# Mutating an antibody against a four-helix bundle

The target is a four-helix bundle protein from a Lentimicrobiaceae bacterium, possibly one domain of it: MRNYRSYDFWKDSLILAKTIYQLTDSFPKYDAIINQMQRAAISIPSNIAEGSSRSSLNDFARYLEISIGSLYELETQIELSYMLKYINKTEYNDLIVNIQSIEKRLHSFIKKIRSIN

The starting binder is an antibody Fv: VH: EVQLLESGGGLVQPGGSLRLSCAASGFMFSLFPLNWVRQAPGKGLEWVSSIYPSDDTIYYADSLKGRFTISRDNSKNTLYLQMNSLRAEDTAVYYCARLDDTDGNIWGQGTLVTVSS VL: QSVLTQPPSASGTPGQRVTISCTGTSSNLDEDDDVSWYQQLPGTAPKLLIYGNNKRPSGVPNRFSGSKSGTSASLAISGLRSEDFADYYCGTESLDDYAYVFGGGTRLEIK

Predicted starting complex, target first:
């Protein structure tokens, strides 16, 4: 049984998700990207937590890969939000840096898990 | 314009206490880990402590166990270092820094702490 | 407690190329750990020169370059200038233990 609450990437992904909810409050009302970004953001910590319940390390790693997929989706949506001018340059740069930091930590953790037999 | 500005340094007697502050501006403070780094006169850089966006994810250099406490106040964009039981070897310039492996990595100007009778 | 090893000094003449090494261990500088390089001019705070092993932030001239192979990283400075007199530090965040570690620093003299 894994303590997913102790993982720094779970904690940071939760802060990221909160930030995305706050960020999208300023977006044009009824824009479809709002719901898509919020869903992608929530999926990241949710799949880390769900994977932690799995008995096999391979299943755990597979759920962490779903979280990475959601990070890539969110990164793409941040790019688009910047192109649409929904977010400014500072917000764009900071969010990309934060997303990529979490990606890097998840990739490293998955590699560690998959190296264990 | 991204800035980190340290304050609270000064002269203090051995065994004393001092609280350093670091005011941050120009970036989304709550998304990033923050660090204290110190440099004794004529010596190299020594990492002291990190605090992650979740303020319960904290790391300290082994040499500083139990004497220093890092904290952050995201509502005030401020990082703190509480230093207790100060010793002469704690004499250093203390820097506030983002040590991200990105171009968002930035340092304050430092604040001098002198521990002397 | 982890330390990255750097030569304590290096020297060169204006126009020359020098390299500064940074050597870690598999526990603090493996293939997944990226290296940053910092320049500290006399009397000033450190400034980022290189991140992600080999990337330059805006405003850093292309005569500064970085590389990493295994547990070793290198900073190369080509076309040395008198203003390159400084201390140079490597640094990395170990993803395994989440501690940040610096090298001991290299003082570069321009002769």
């Amino acid at each position: 049984m894994r303590n997913y609450r102790s993982y720094d990437f779970w904690k940071d992904s939760l802060i990221l998700a909160k930030t995305i909810y706050q960020l999208t409050d300023s977006f044009p009302k009824y824009d479809a990207i709002i719901n898509q970004m919020q869903r992608a953001a929530i999926s990241i910590p949710s799949n880390i937590a769900e994977g932690s319940s799995r008995s096999s390390l391979n299943d755990f790693a597979r759920y962490l890969e779903i979280s990475i997929g959601s990070l890539y989706e969110l990164e793409t949506q941040i790019e688009l939000s910047y192109m649409l001018k929904y977010i400014n340059k500072t917000e764009y740069n900071d969010l990309i840096v934060n997303i990529q930091s979490i990606e890097k930590r998840l990739h490293s953790f998955i590699k560690k898990i998959r190296s264990i037999n | 314009e991204v800035q980190l500005l340290e304050s609270g340094g000064g002269l203090v007697q051995p065994g004393g206490s001092l609280r350093l502050s670091c005011a941050a501006s120009g970036f989304m403070f709550s998304l990033f880990p923050l660090n204290w780094v110190r440099q004794a006169p004529g010596k190299g850089l020594e990492w002291v402590s990190s605090i992650y966006p979740s303020d319960d994810t904290i790391y300290y250099a082994d040499s500083l166990k139990g004497r220093f406490t890092i904290s952050r106040d995201n509502s005030k964009n401020t990082l703190y270092l509480q230093m207790n039981s100060l010793r002469a070897e704690d004499t250093a310039v203390y820097y506030c820094a983002r040590l991200d492996d990105t171009d968002g990595n930035i340092w304050g100007q430092g604040t001098l702490v002198t521990v002397s009778s | 407690q982890s330390v990255l090893t750097q030569p304590p000094s290096a020297s060169g003449t204006p126009g020359q190329r020098v390299t500064i090494s940074c050597t870690g261990t598999s526990s603090n500088l493996d293939e997944d750990d990226d290296v940053s390089w910092y320049q500290q001019l006399p009397g000033t705070a450190p400034k980022l020169l290189i991140y992600g092993n080999n990337k330059r932030p805006s405003g850093v001239p292309n005569r500064f370059s970085g590389s990493k192979s295994g547990t070793s990283a290198s900073l190369a400075i080509s076309g040395l200038r008198s203003e390159d007199f400084a201390d140079y530090y490597c640094g990395t965040e170990s993803l395994d233990d989440y501690a940040y570690v610096f090298g001991g620093g290299t003082r570069l003299e321009i002769k």

Numbering runs sequentially along each chain, without an antibody numbering scheme. Binder residues are labelled heavy or light. Every structure and outcome here is a computed prediction, and none comes from an experiment.

The site is helical and highly charged. Heavy CDR-H1 lies against target Thr19, Glu91, Asp94, Val97 and Asn98, while CDR-H2 meets target Lys11 and Asp12. CDR-H3 and the light chain cover a basic stretch including target Lys104, Arg105 and Lys111, with CDR-L3 also reaching target Asp8. Each round is compared with the baseline, the best design so far.

## Round 1: lysine in place of heavy Pro53

With lysine here, the model finds binding far less likely. This CDR-H2 proline rests against target Asp12, so a positive charge looks attractive, yet the variant cannot be placed reliably. Proline may hold the loop in shape, or lysine may be too long.

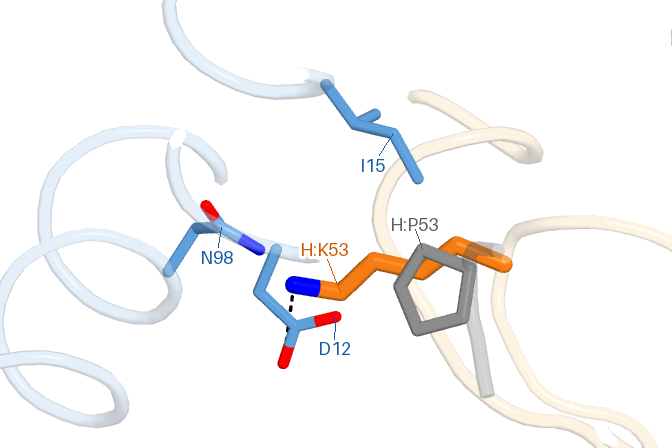
Heavy Pro53 (gray) and its lysine replacement (orange) are shown with target Asp12, Ile15 and Asn98 (blue). Here and below, any dashes link polar atoms that lie close in one sampled model; the discussion ignores those that don't recur across predictions.

## Round 2: leucine in place of heavy Gly26, histidine in place of heavy Leu31

These CDR-H1 mutations make predicted binding far less likely. Heavy Gly26 only grazes target Thr90, whereas heavy Leu31 sits against target Thr19 and Asn98 and hydrogen-bonds to the latter through its backbone. No dependable pose emerges. Either lost glycine flexibility or a polar ring replacing leucine could be responsible.

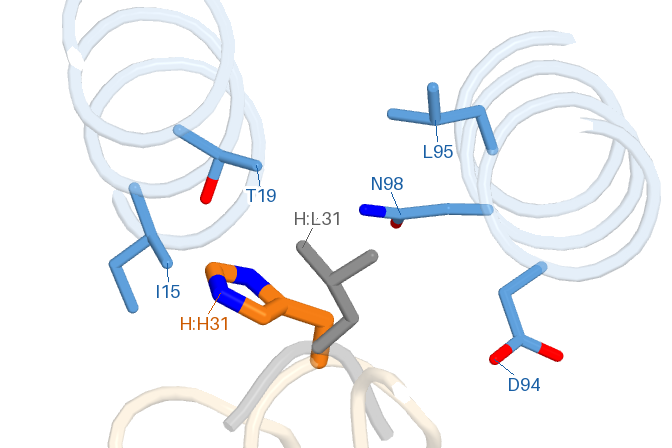
Histidine replaces heavy Leu31 near target Ile15, Thr19, Leu95 and Asn98.

## Round 3: isoleucine in place of heavy Phe27, arginine in place of heavy Phe32

By the model, this pair is less likely to bind. In CDR-H1, heavy Phe27 brushes target Thr90 and Asp94, and heavy Phe32 lies against target Asp94 and Val97. The variant's position is uncertain, so the contacts cannot say which mutation matters.

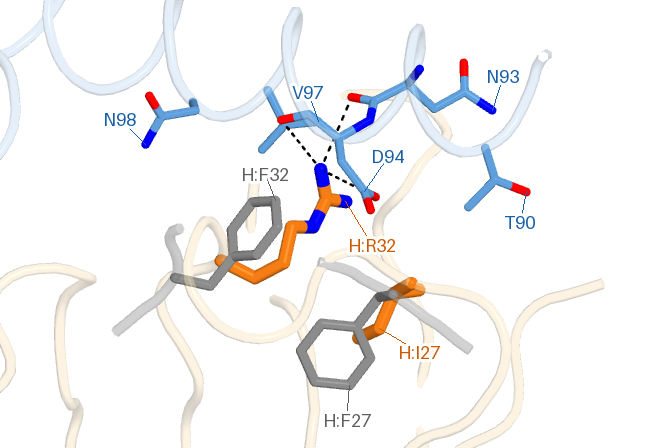
Isoleucine at heavy 27 and arginine at heavy 32 appear with target Thr90, Asp94 and Val97.

## Round 4: phenylalanine in place of heavy Leu31, alanine in place of light Tyr98

The modelled chance of binding drops sharply, and no trustworthy pose remains. Phenylalanine may crowd the leucine's space beside target Thr19. Alanine cannot reproduce the CDR-L3 tyrosine's hydrogen bond to target Asp8 or its contact with target Arg105. The two effects cannot be separated.

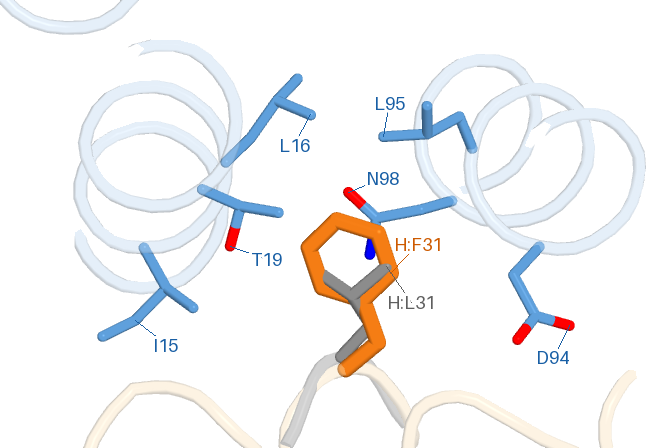
Phenylalanine replaces heavy Leu31 near target Ile15, Thr19, Leu95 and Asn98.

## Round 5: leucine in place of light Glu93

The leucine variant is more likely to bind, by the model, and becomes the baseline. Neither side chain at this CDR-L3 position touches the target consistently, so contacts do not explain the gain. An indirect effect on the loop is possible.

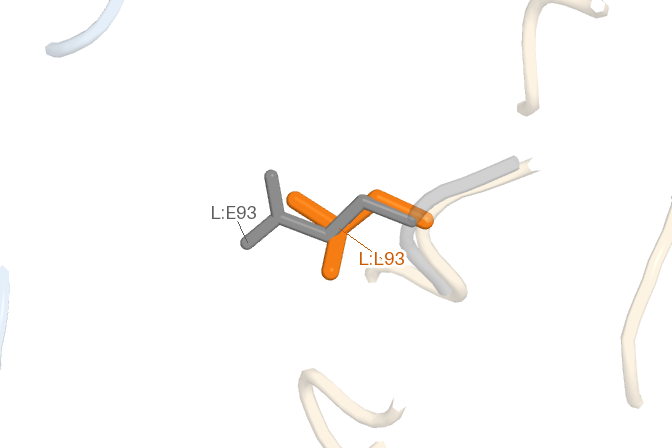
Leucine replaces light Glu93, with no target residue close enough to draw.

## Round 6: glycine in place of heavy Met28, threonine in place of heavy Pro53

The model rates this variant far less likely to bind and gives it no reliable placement. Heavy Met28, in CDR-H1, lies along target Glu91 and Asp94, with a backbone hydrogen bond to the latter. Heavy Pro53 now touches target Ile15 as well as Asp12. Both mutations remove nonpolar surface and may loosen their loops.

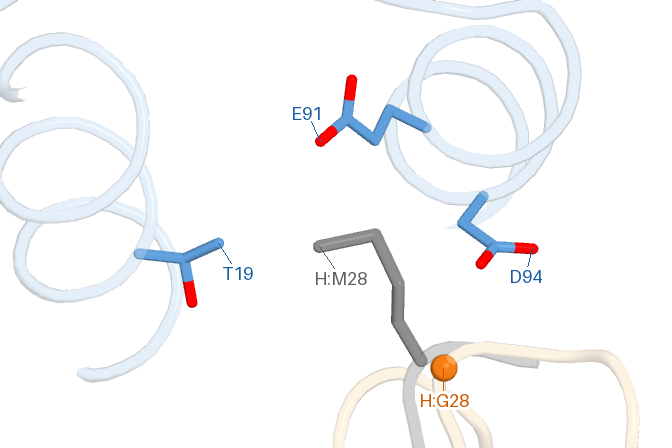
Glycine replaces heavy Met28 beside target Thr19, Glu91 and Asp94.

## Round 7: glycine in place of heavy Ser54, serine in place of heavy Thr57

Trimming these CDR-H2 side chains makes binding less likely in the model. Heavy Ser54 touches target Lys11, while heavy Thr57 hydrogen-bonds to that lysine and meets target Asp8. Smaller residues may fit more loosely, although the new pose is too uncertain to confirm it.

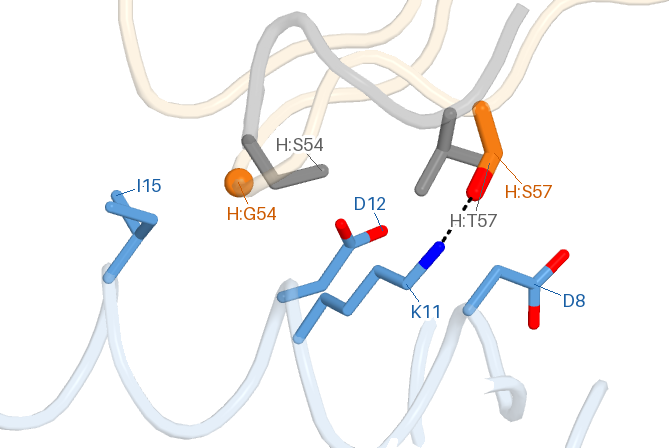
Glycine at heavy 54 and serine at heavy 57 appear with target Asp8, Lys11 and Asp12.

## Round 8: arginine in place of heavy Phe32

On its own, arginine makes predicted binding more likely, and it joins the baseline. It keeps phenylalanine's contacts with target Asp94 and Val97 and adds a salt bridge to that aspartate. A long chain with a charged tip plausibly suits this mixed surface.

Elsewhere, heavy Leu31 reaches target Leu95 and the heavy Ser54 backbone hydrogen-bonds to target Asp12, while heavy Thr57 loses its bond to target Lys11. In hindsight, isoleucine at heavy 27 is the likelier problem in round 3, though that baseline also lacked light Leu93.

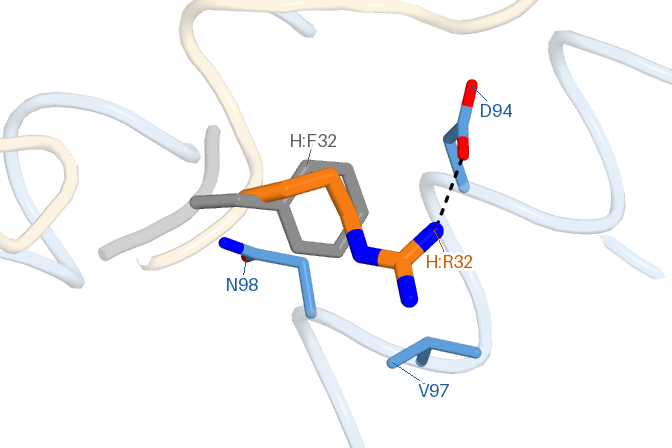
Arginine replaces heavy Phe32 beside target Asp94, Val97 and Asn98.

## Round 9: lysine in place of heavy Met28, arginine in place of heavy Thr57

Binding becomes far less likely, according to the model. The methionine lies against target Glu91 and Asp94, and the threonine against target Asp8, so both new charges seem well matched. Yet no convincing pose forms. Nearby opposite charge is evidently not enough for this pair.

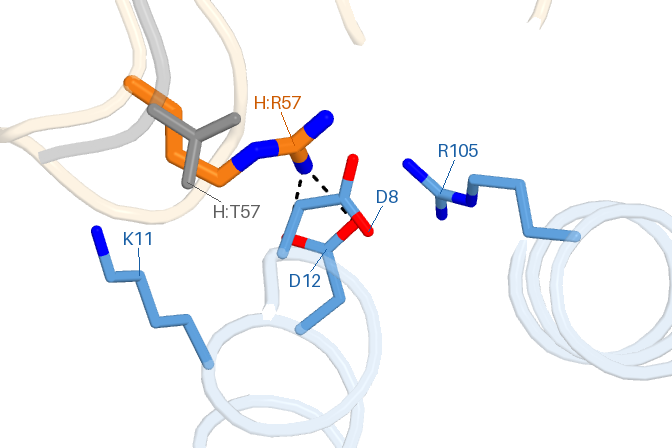
Arginine replaces heavy Thr57 near target Asp8, Lys11, Asp12 and Arg105.

## Round 10: lysine in place of heavy Met28, asparagine in place of light Leu95

This combination is predicted to be far less likely to bind, and its placement is unresolved. Light Leu95, in CDR-L3, lies against target Lys104 and Ser108, its backbone hydrogen-bonding to target Lys112. Asparagine offers less nonpolar surface for that fit. Losing heavy Met28 is a recurring suspect, but each time another mutation accompanies it.

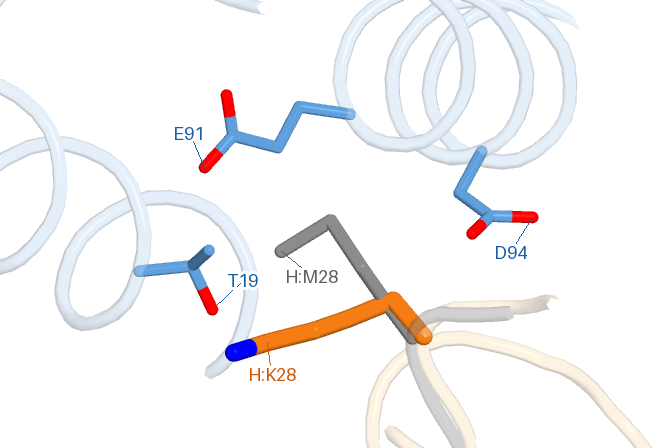
Lysine replaces heavy Met28 near target Glu91 and Asp94, with the variant laid onto the earlier design's pose.

## Round 11: lysine in place of light Tyr98

The model judges the lysine variant more likely to bind, making it the baseline. Tyrosine lies against target Asp8 and Arg105, whereas lysine only skims Asp8. Light Leu95 also loses its backbone bond to target Lys112. These reduced contacts do not explain the gain, though attraction to the aspartate may contribute.

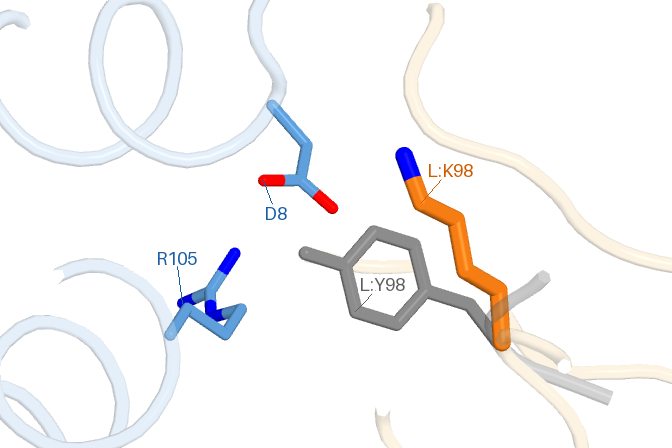
Lysine replaces light Tyr98 near target Asp8 and Arg105.

## Round 12: lysine in place of both heavy Ser54 and heavy Thr57

Two lysines leave the design far less likely to bind in the model, without a dependable pose. The serine touches target Lys11 and bonds through its backbone to target Asp12, and the threonine touches target Asp8. Long, positive replacements could crowd this spot and repel target Lys11.

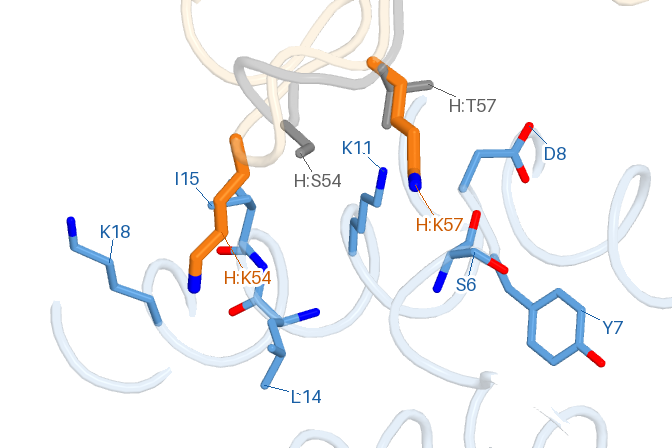
Lysines at heavy 54 and 57 appear near target Asp8, Lys11 and Lys18, with the variant laid onto the earlier design's pose.

## Round 13: glutamate in place of heavy Leu99

Glutamate lowers the computed likelihood of binding. The CDR-H3 leucine has no lasting target contact. Its replacement grazes target Val97, while neighbouring heavy Asp100 loses contact with that valine. A charge beside nonpolar surface and two aspartates may unsettle the loop.

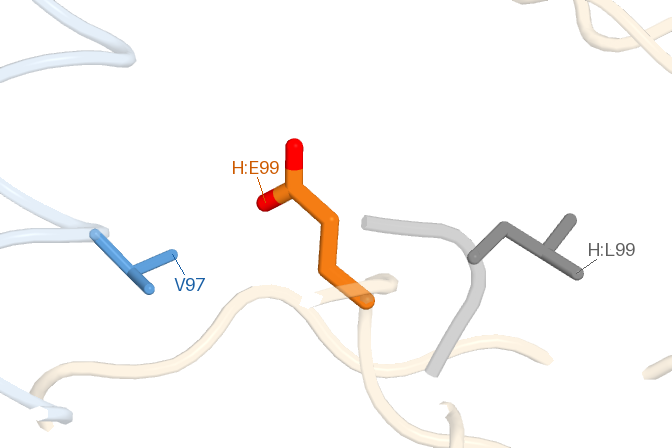
Glutamate replaces heavy Leu99 near target Val97.

## Round 14: leucine in place of heavy Thr102

The modelled chance of binding is essentially unchanged, and the baseline keeps threonine. Both CDR-H3 side chains rest against target Val97, so the extra nonpolar bulk apparently adds little.

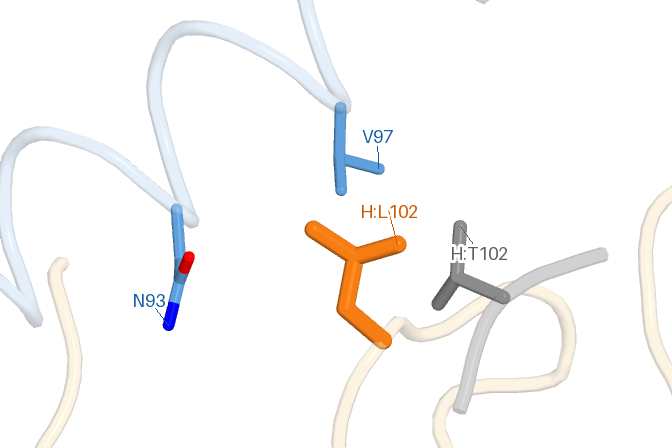
Leucine replaces heavy Thr102 beside target Asn93 and Val97.

## Round 15: isoleucine in place of heavy Pro33, tyrosine in place of heavy Asp101

Together these make the design more likely to bind, by the model, and both are carried forward. In CDR-H1, isoleucine just reaches target Ser101, where proline has no persistent contact. In CDR-H3, tyrosine trades aspartate's salt bridge with target Lys104 for close contact with that lysine and target Ser101. Covering more helix may outweigh an exposed charge pair, but neither mutation can be credited alone.

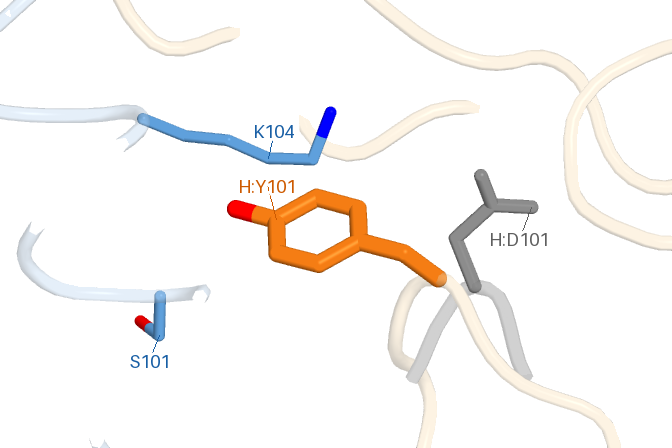
Tyrosine replaces heavy Asp101 beside target Ser101 and Lys104.

## Round 16: arginine in place of heavy Thr57, isoleucine in place of light Asp96

The prediction is that this variant is far less likely to bind. Arginine keeps threonine's contact with target Asp8, reaches target Lys11 and forms a salt bridge with target Asp12, but it also approaches the like-charged target Arg105. In CDR-L3, isoleucine gives up aspartate's salt bridge to target Lys112.

Heavy Tyr101 and Thr102 gain contacts, while heavy Arg32, Tyr52 and Ser54 lose some. Repulsion, the missing bridge or this rearrangement could each contribute.

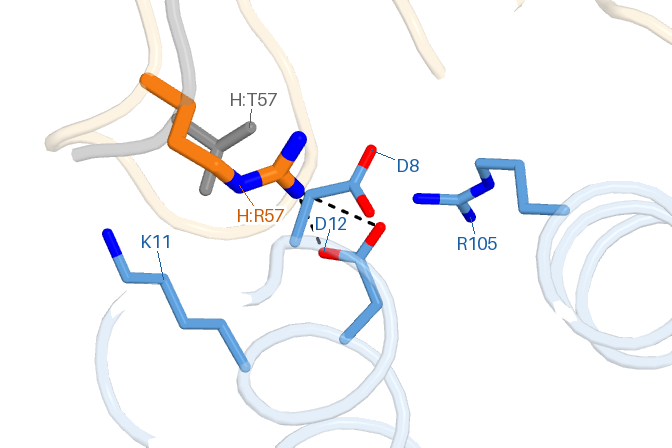
Arginine replaces heavy Thr57 among target Asp8, Lys11, Asp12 and Arg105.

## The final design

The best design comes from round 15 and carries heavy Arg32, Ile33 and Tyr101 with light Leu93 and Lys98. By the model, it is far more likely to bind than the start. Its interface is confidently predicted, and light Lys98 now forms a salt bridge with target Asp8.

Its sequence is: VH: EVQLLESGGGLVQPGGSLRLSCAASGFMFSLRILNWVRQAPGKGLEWVSSIYPSDDTIYYADSLKGRFTISRDNSKNTLYLQMNSLRAEDTAVYYCARLDYTDGNIWGQGTLVTVSS VL: QSVLTQPPSASGTPGQRVTISCTGTSSNLDEDDDVSWYQQLPGTAPKLLIYGNNKRPSGVPNRFSGSKSGTSASLAISGLRSEDFADYYCGTLSLDDKAYVFGGGTRLEIK

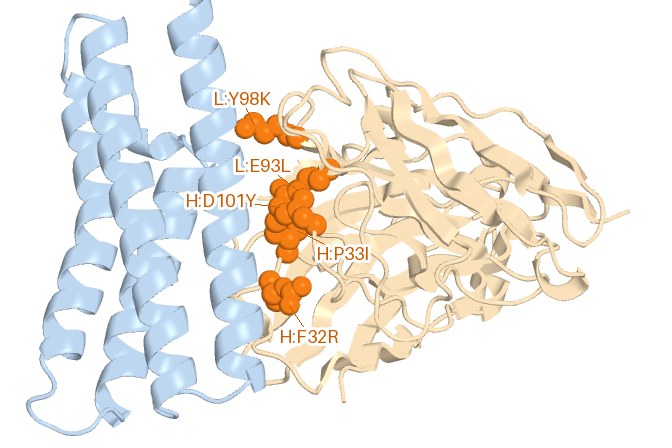
The whole final complex shows the target in pale blue, the binder in pale orange and the side chains that differ from the start as orange spheres.

## What this target wants from a binder

The predictions favor carefully placed charge: heavy Arg32 at target Asp94, light Lys98 at target Asp8, and heavy Asp56 at target Lys11. The basic stretch is met by acidic light-chain residues, with Asp34 at target Lys104, Glu31 and Asp32 at target Lys111, and Asp96 at target Lys112.

Around these, the favored design keeps nonpolar heavy Met28, heavy Leu31 and light Leu95 against the helices, and compact heavy Pro53, Ser54 and Thr57 near target Asp8, Lys11 and Asp12. Heavy Tyr101, introduced with heavy Ile33, covers target Ser101 and Lys104. Leucine is preferred to glutamate at both light 93 and heavy 99, despite lacking consistent target contact, while heavy 102 accepts threonine or leucine.

The predictions argue against long positive side chains at heavy 53, 54 and 57, against shrinking the CDR-H2 contacts, and against replacing heavy Met28 or Leu31. Most of these warnings come from paired mutations, so they are less certain for any single position.